A binder to this site on the surface-adhesin protein E-like domain-containing protein from Nitrospirota faces mixed chemistry. Charged side chains lie among aromatic and aliphatic ones on the strands, flanked by an acidic loop and a loop rich in proline and other nonpolar residues. The problem is to cover the greasy surface without stranding polar groups.

Target sequence: MYDQGIQMTRLFLVAIVLLSSAPAYAEWVKVSDGDEVGRTVYVNPATIRRNSNLVKMWQLYDYKTVQTVGGTRFLTAEEQWEFDCAEERGRVLALKEFSGNMASGTMVYTNSEVGKWVPIMPGTTGQTVWNVACRKD

Starting nanobody: QLQLVESGGGLVQAGGSLRLSCTASGSVEAMGWFRQGPGKEREFVASISWSGGSTYYADSVKGRFTISRDNAKNTLYLQMNSLKSEDTAVYYCAALRRIRPADLSAHWGKGTRVTVSS

All structures and binding effects here are computed and await experimental testing. Numbering runs sequentially along each chain, with no antibody scheme. Every substitution is made in the working design, the best binder so far.

## Mutant 1: position 102

Introducing alanine 102 to serine leaves predicted affinity about unchanged. Alanine rests against target Leu95; serine keeps this contact, adds Val92 and hydrogen-bonds through its backbone to Glu79. That bond needs no hydroxyl, so the new group may contribute little. Alanine stays.

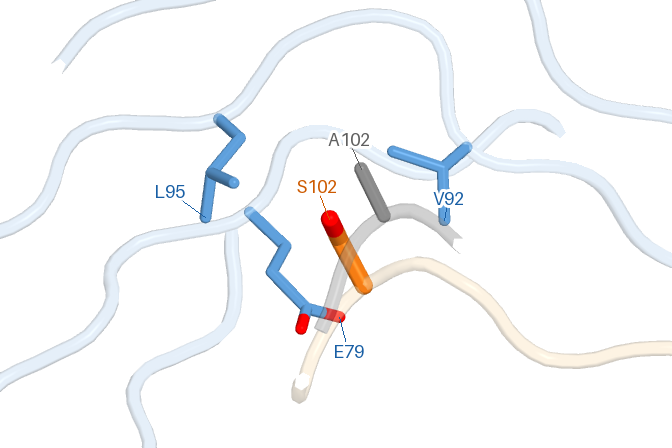
Alanine 102 to serine near target Glu79, Val92 and Leu95, with the old side chain gray, the new one orange and target residues blue. Throughout, dashed lines are the polar contacts of just the one model drawn; some don't hold up in repeat predictions, and the text doesn't count them.

## Mutant 2: positions 30 and 104

Alanine 30 to glycine with leucine 104 to alanine is predicted to be affinity-reducing. Binder Ala30 only grazes target Met121 and Thr124, whereas Leu104 lies against target Trp81 and Val118. The mutant cannot be placed reliably. Lost hydrophobic cover is a plausible cause, though glycine's flexibility could also matter. Neither is kept.

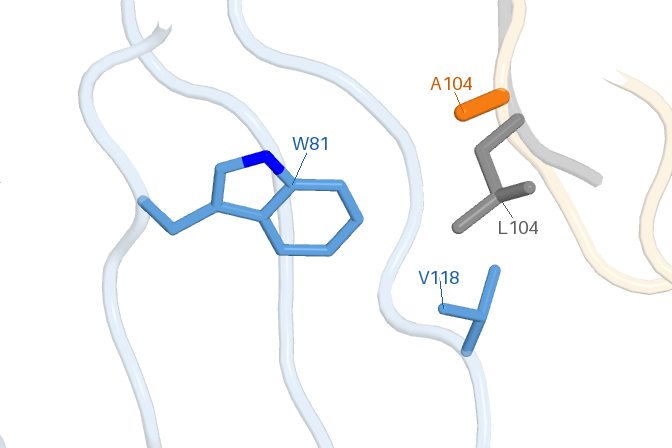
Leucine 104 to alanine beside target Trp81 and Val118.

## Mutant 3: positions 47 and 102

When serine 47 to phenylalanine and alanine 102 to aspartate are applied, binding is expected to weaken. Binder Ser47 hydrogen-bonds to the backbone of target Pro122, and Ala102 touches target Leu95. The new geometry is uncertain: phenylalanine may crowd the loop, or aspartate may repel target Glu79. Both are dropped.

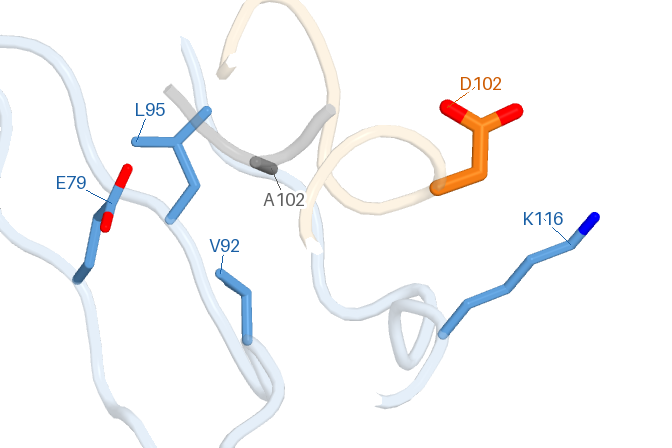
Alanine 102 to aspartate, overlaid on the earlier pose, near target Glu79, Val92 and Leu95.

## Mutant 4: position 51

The computed verdict on serine 51 to tyrosine is steady binding. Serine skims target Glu36, and tyrosine leans on it more fully. An aromatic ring against a flexible, charged residue apparently earns little, and serine remains.

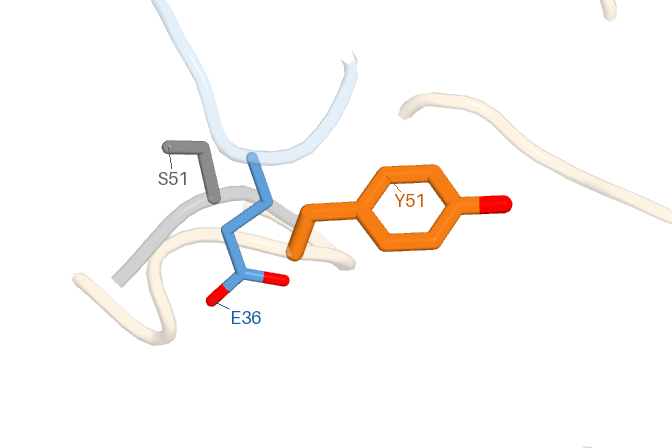
Serine 51 to tyrosine beside target Glu36, with the old binder overlaid on the new pose.

## Mutant 5: positions 100 and 106

Arginine 100 to isoleucine with alanine 106 to tyrosine appears inconsequential for predicted binding. Binder Arg100 forms a salt bridge with target Glu97, hydrogen-bonds to the Val69 backbone and lies along Val69, Leu95 and Tyr109. Isoleucine holds no lasting contact.

Binder Ala106 touches target Val118 and Pro119, while tyrosine covers Pro119 and Met121 and hydrogen-bonds to their backbones. The pose shifts: binder Glu29 gains hydrogen bonds to target Thr125, and binder Phe34 replaces Leu96 against target Met121. These gains may offset the losses. The working design stands.

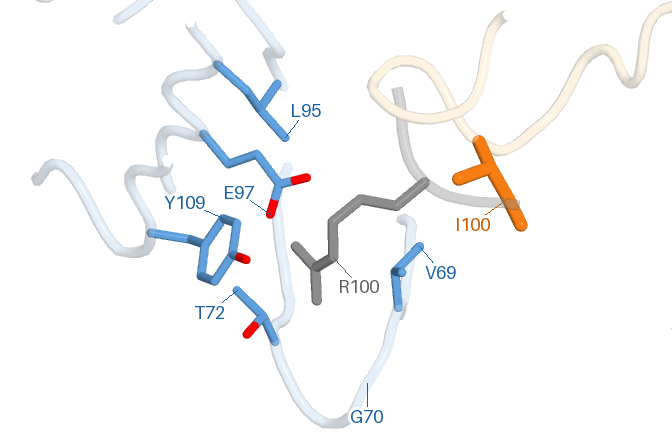
Arginine 100 to isoleucine among target Val69, Leu95, Glu97 and Tyr109.

## Mutant 6: position 50

Introducing tryptophan 50 to histidine leaves computed affinity roughly level, though the mutant's placement is doubtful. Tryptophan has no consistent target partner, so there may be little to lose. Histidine is not adopted.

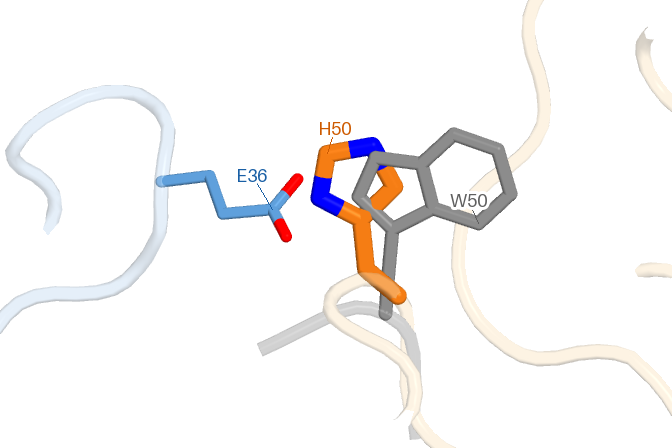
Tryptophan 50 to histidine, overlaid on the earlier pose, near target Glu36.

## Mutant 7: positions 49 and 51

Serine 49 to leucine with serine 51 to asparagine is predicted to be affinity-enhancing. The serines only brush target Gly123 and Glu36, respectively. Leucine now reaches target Thr124, while asparagine sits against Glu36 and hydrogen-bonds to its backbone. Binder Arg100 also settles against target Glu97. Longer side chains seem to close a gap, though neither can be credited alone. Both enter the working design.

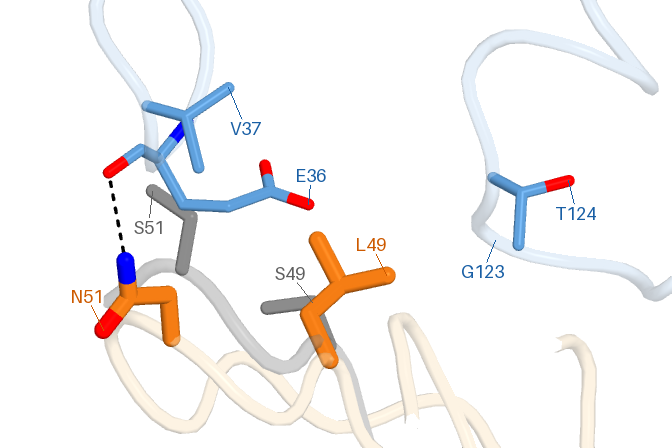
Serine 49 to leucine and serine 51 to asparagine near target Glu36, Gly123 and Thr124, with the old binder overlaid on the new pose.

## Mutant 8: positions 96 and 102

With leucine 96 to phenylalanine and alanine 102 to isoleucine, binding is expected to weaken sharply. Binder Leu96 touches target Met121. Binder Ala102 now lies against target Val92 and Leu95, its backbone hydrogen-bonded to Glu79. No dependable complex emerges for the mutant. Both replacements remain hydrophobic, suggesting excess bulk at one or both sites. They are discarded.

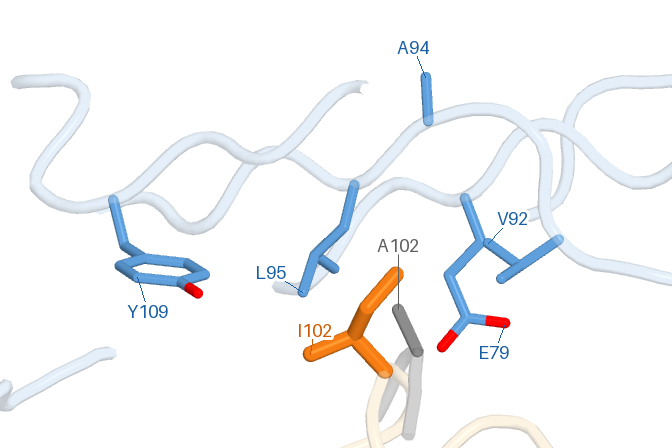
Alanine 102 to isoleucine near target Glu79, Val92 and Leu95.

## Mutant 9: positions 49 and 51

For leucine 49 to tyrosine with asparagine 51 to leucine, the computed verdict is much worse binding. Binder Leu49 meets target Thr124 and Asn51 bonds to the target's Glu36 backbone; their replacements cannot be located with confidence. Tyrosine may be too large, and leucine's side chain cannot hydrogen-bond. Leu49 and Asn51 stay.

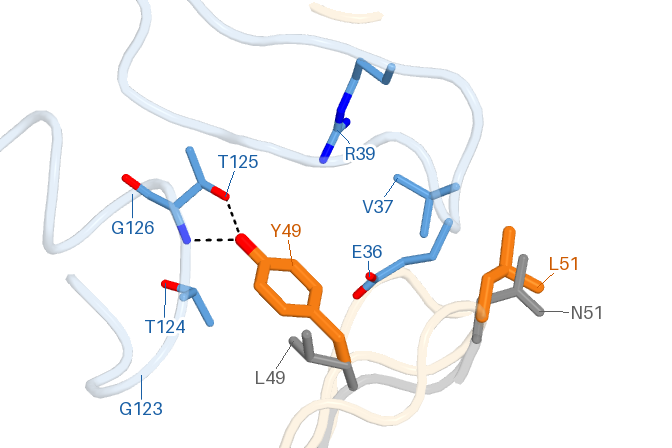
Leucine 49 to tyrosine and asparagine 51 to leucine near target Glu36, Arg39 and Thr124.

## Mutant 10: positions 98 and 100

Arginine 98 to glutamine with arginine 100 to leucine appears highly detrimental to predicted binding. Binder Arg98 rests on target Tyr61, close to the like-charged Arg39, while Arg100 holds target Glu97 and Val69. The mutant's binding mode is unresolved. Removing both positive charges near an acidic surface probably outweighs any repulsion relieved. The arginines remain.

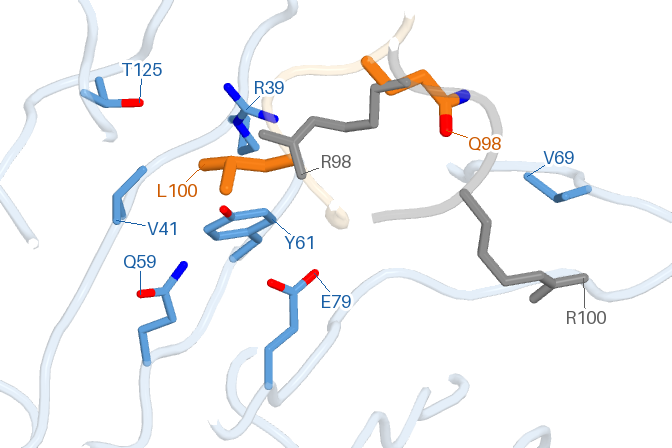
Arginine 98 to glutamine and arginine 100 to leucine, overlaid on the earlier pose, with target Arg39, Tyr61, Val69 and Glu79.

## Mutant 11: positions 100 and 104

Introducing arginine 100 to isoleucine with leucine 104 to phenylalanine greatly decreases predicted affinity. Isoleucine cannot reproduce the salt bridge to target Glu97, and phenylalanine may fit target Trp81 and Val118 less well than leucine, though no reliable structure shows this. Mutant 5 tolerates the same isoleucine, perhaps because its Tyr106 compensates. Neither substitution is retained.

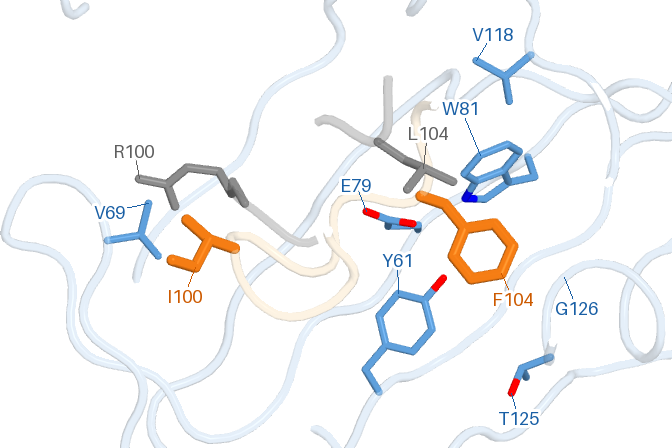
Arginine 100 to isoleucine and leucine 104 to phenylalanine with target Val69, Trp81 and Val118.

## Mutant 12: positions 47 and 56

When serine 47 to leucine and tyrosine 56 to lysine are applied, modelled binding weakens greatly. Binder Ser47 touches target Met121 and bonds to the Pro122 backbone, while Tyr56 covers target Pro122 and Gly123. The mutant finds no convincing orientation. As in mutant 3, a bulky group replaces the serine hydroxyl, but losing the ring against proline could matter as much. Both are dropped.

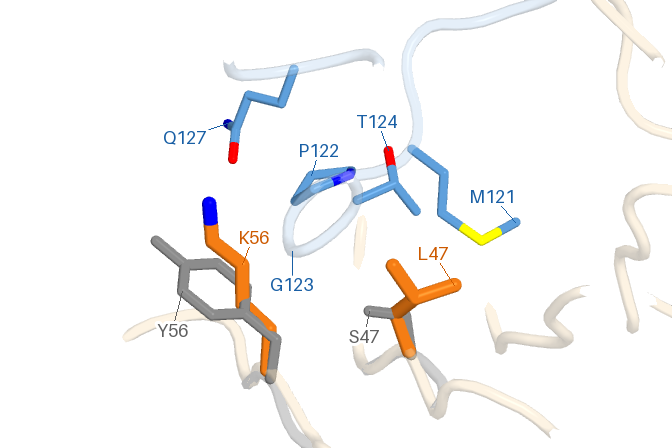
Serine 47 to leucine and tyrosine 56 to lysine, overlaid on the earlier pose, near target Met121, Pro122 and Gly123.

## Mutant 13: position 29

The computed verdict on glutamate 29 to tyrosine is improved binding. Glutamate forms a salt bridge with target Arg39 but also lies near the negative Glu36. Tyrosine instead hydrogen-bonds to target Asp35 and nestles against it and Thr124. Elsewhere, binder Ala102 draws against target Glu79, and Arg100 loses some packing with target Glu97. A neutral donor seems to suit this acidic loop better than a carboxylate, even at the price of a salt bridge. Tyr29 is carried forward.

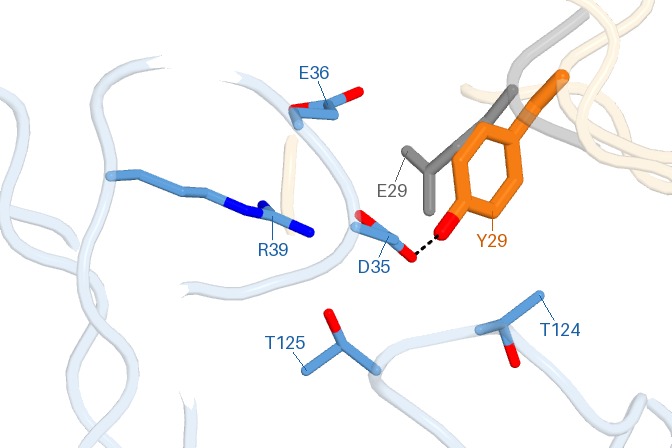
Glutamate 29 to tyrosine near target Asp35, Glu36, Arg39 and Thr124.

## Mutant 14: positions 94 and 101

Alanine 94 to leucine with proline 101 to glycine appears strongly beneficial to predicted binding. Alanine scarcely reaches target Met121, whereas leucine covers both Pro119 and Met121. Proline at this stage rests against target Phe74 and Ala77; glycine only brushes Arg39, Tyr61, Tyr63 and Glu79.

Binder Ala102 transfers its packing from target Glu79, Val92 and Leu95 to Tyr61 and Trp81, and binder Tyr29 adds contact with target Glu36. Leucine may fill a hydrophobic gap while glycine lets the loop resettle, but their contributions cannot be separated. Both are kept.

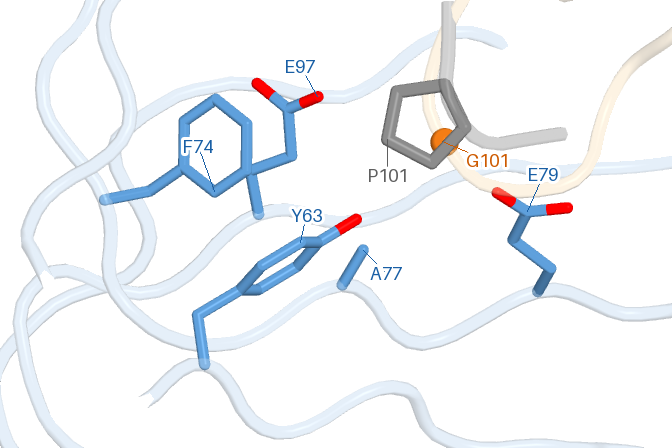
Proline 101 to glycine near target Tyr63, Phe74, Ala77 and Glu79.

## Mutant 15: position 96

Introducing leucine 96 to isoleucine leaves predicted affinity essentially unchanged. Either isomer touches target Met121. Binder Phe34 and Asn51 gain contact with target Met121 and Glu36, respectively, and Arg98 hydrogen-bonds to target Tyr61. Binder Tyr29, however, releases target Asp35 and Glu36. The changes seem to cancel, and leucine stays.

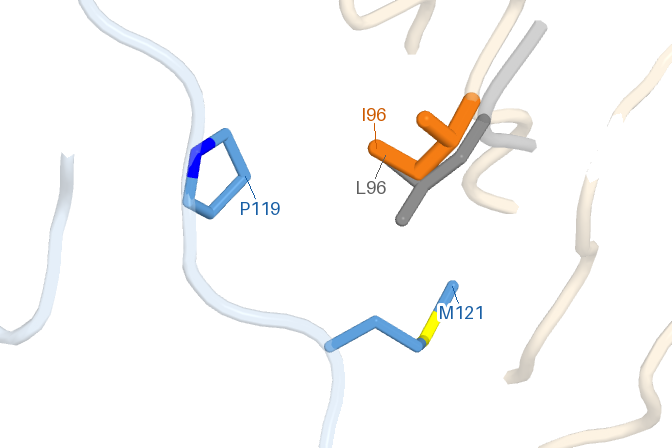
Leucine 96 to isoleucine beside target Pro119 and Met121.

## The resulting design

Mutant 14 is the best overall, carrying Tyr29, Leu49, Asn51, Leu94 and Gly101. It is predicted to bind far better than the starting nanobody, with a confidently modelled interface.

Final sequence: QLQLVESGGGLVQAGGSLRLSCTASGSVYAMGWFRQGPGKEREFVASILWNGGSTYYADSVKGRFTISRDNAKNTLYLQMNSLKSEDTAVYYCLALRRIRGADLSAHWGKGTRVTVSS

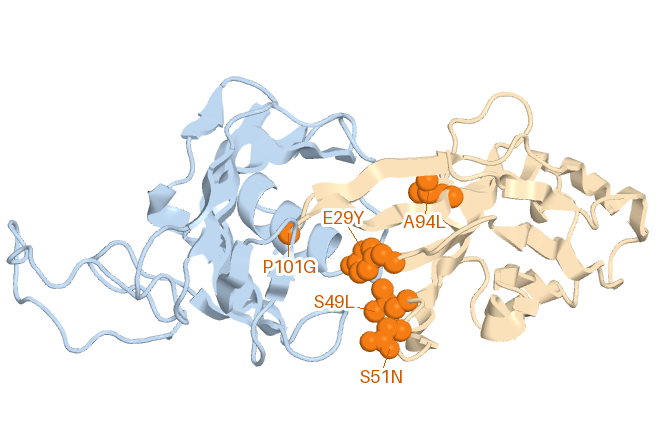
The final complex, with the target pale blue, the binder pale orange and side chains that differ from the start as orange spheres.

## What the predictions favor

The predictions favor hydrophobic cover along the target loop from Val118 to Pro122. Binder Leu94, Leu96, Leu104, Ala106 and Trp108 supply it, with aromatic Phe44 and Tyr56 against target Pro122 and a small donor, Ser47, at that proline's backbone. Near target Asp35 and Thr124, they favor uncharged side chains with reach, such as binder Tyr29 and Leu49.

Binder Arg98 and Arg100 provide positive partners for target Glu36 and Glu97 in the final model, and small residues at binder positions 101 and 102 suit the strand surface. The models disfavor mutants with bulk at binder position 47, aspartate or isoleucine at 102, alanine or phenylalanine at 104, or both arginines removed. Each of those warnings comes from paired substitutions, so blame on any single position remains tentative.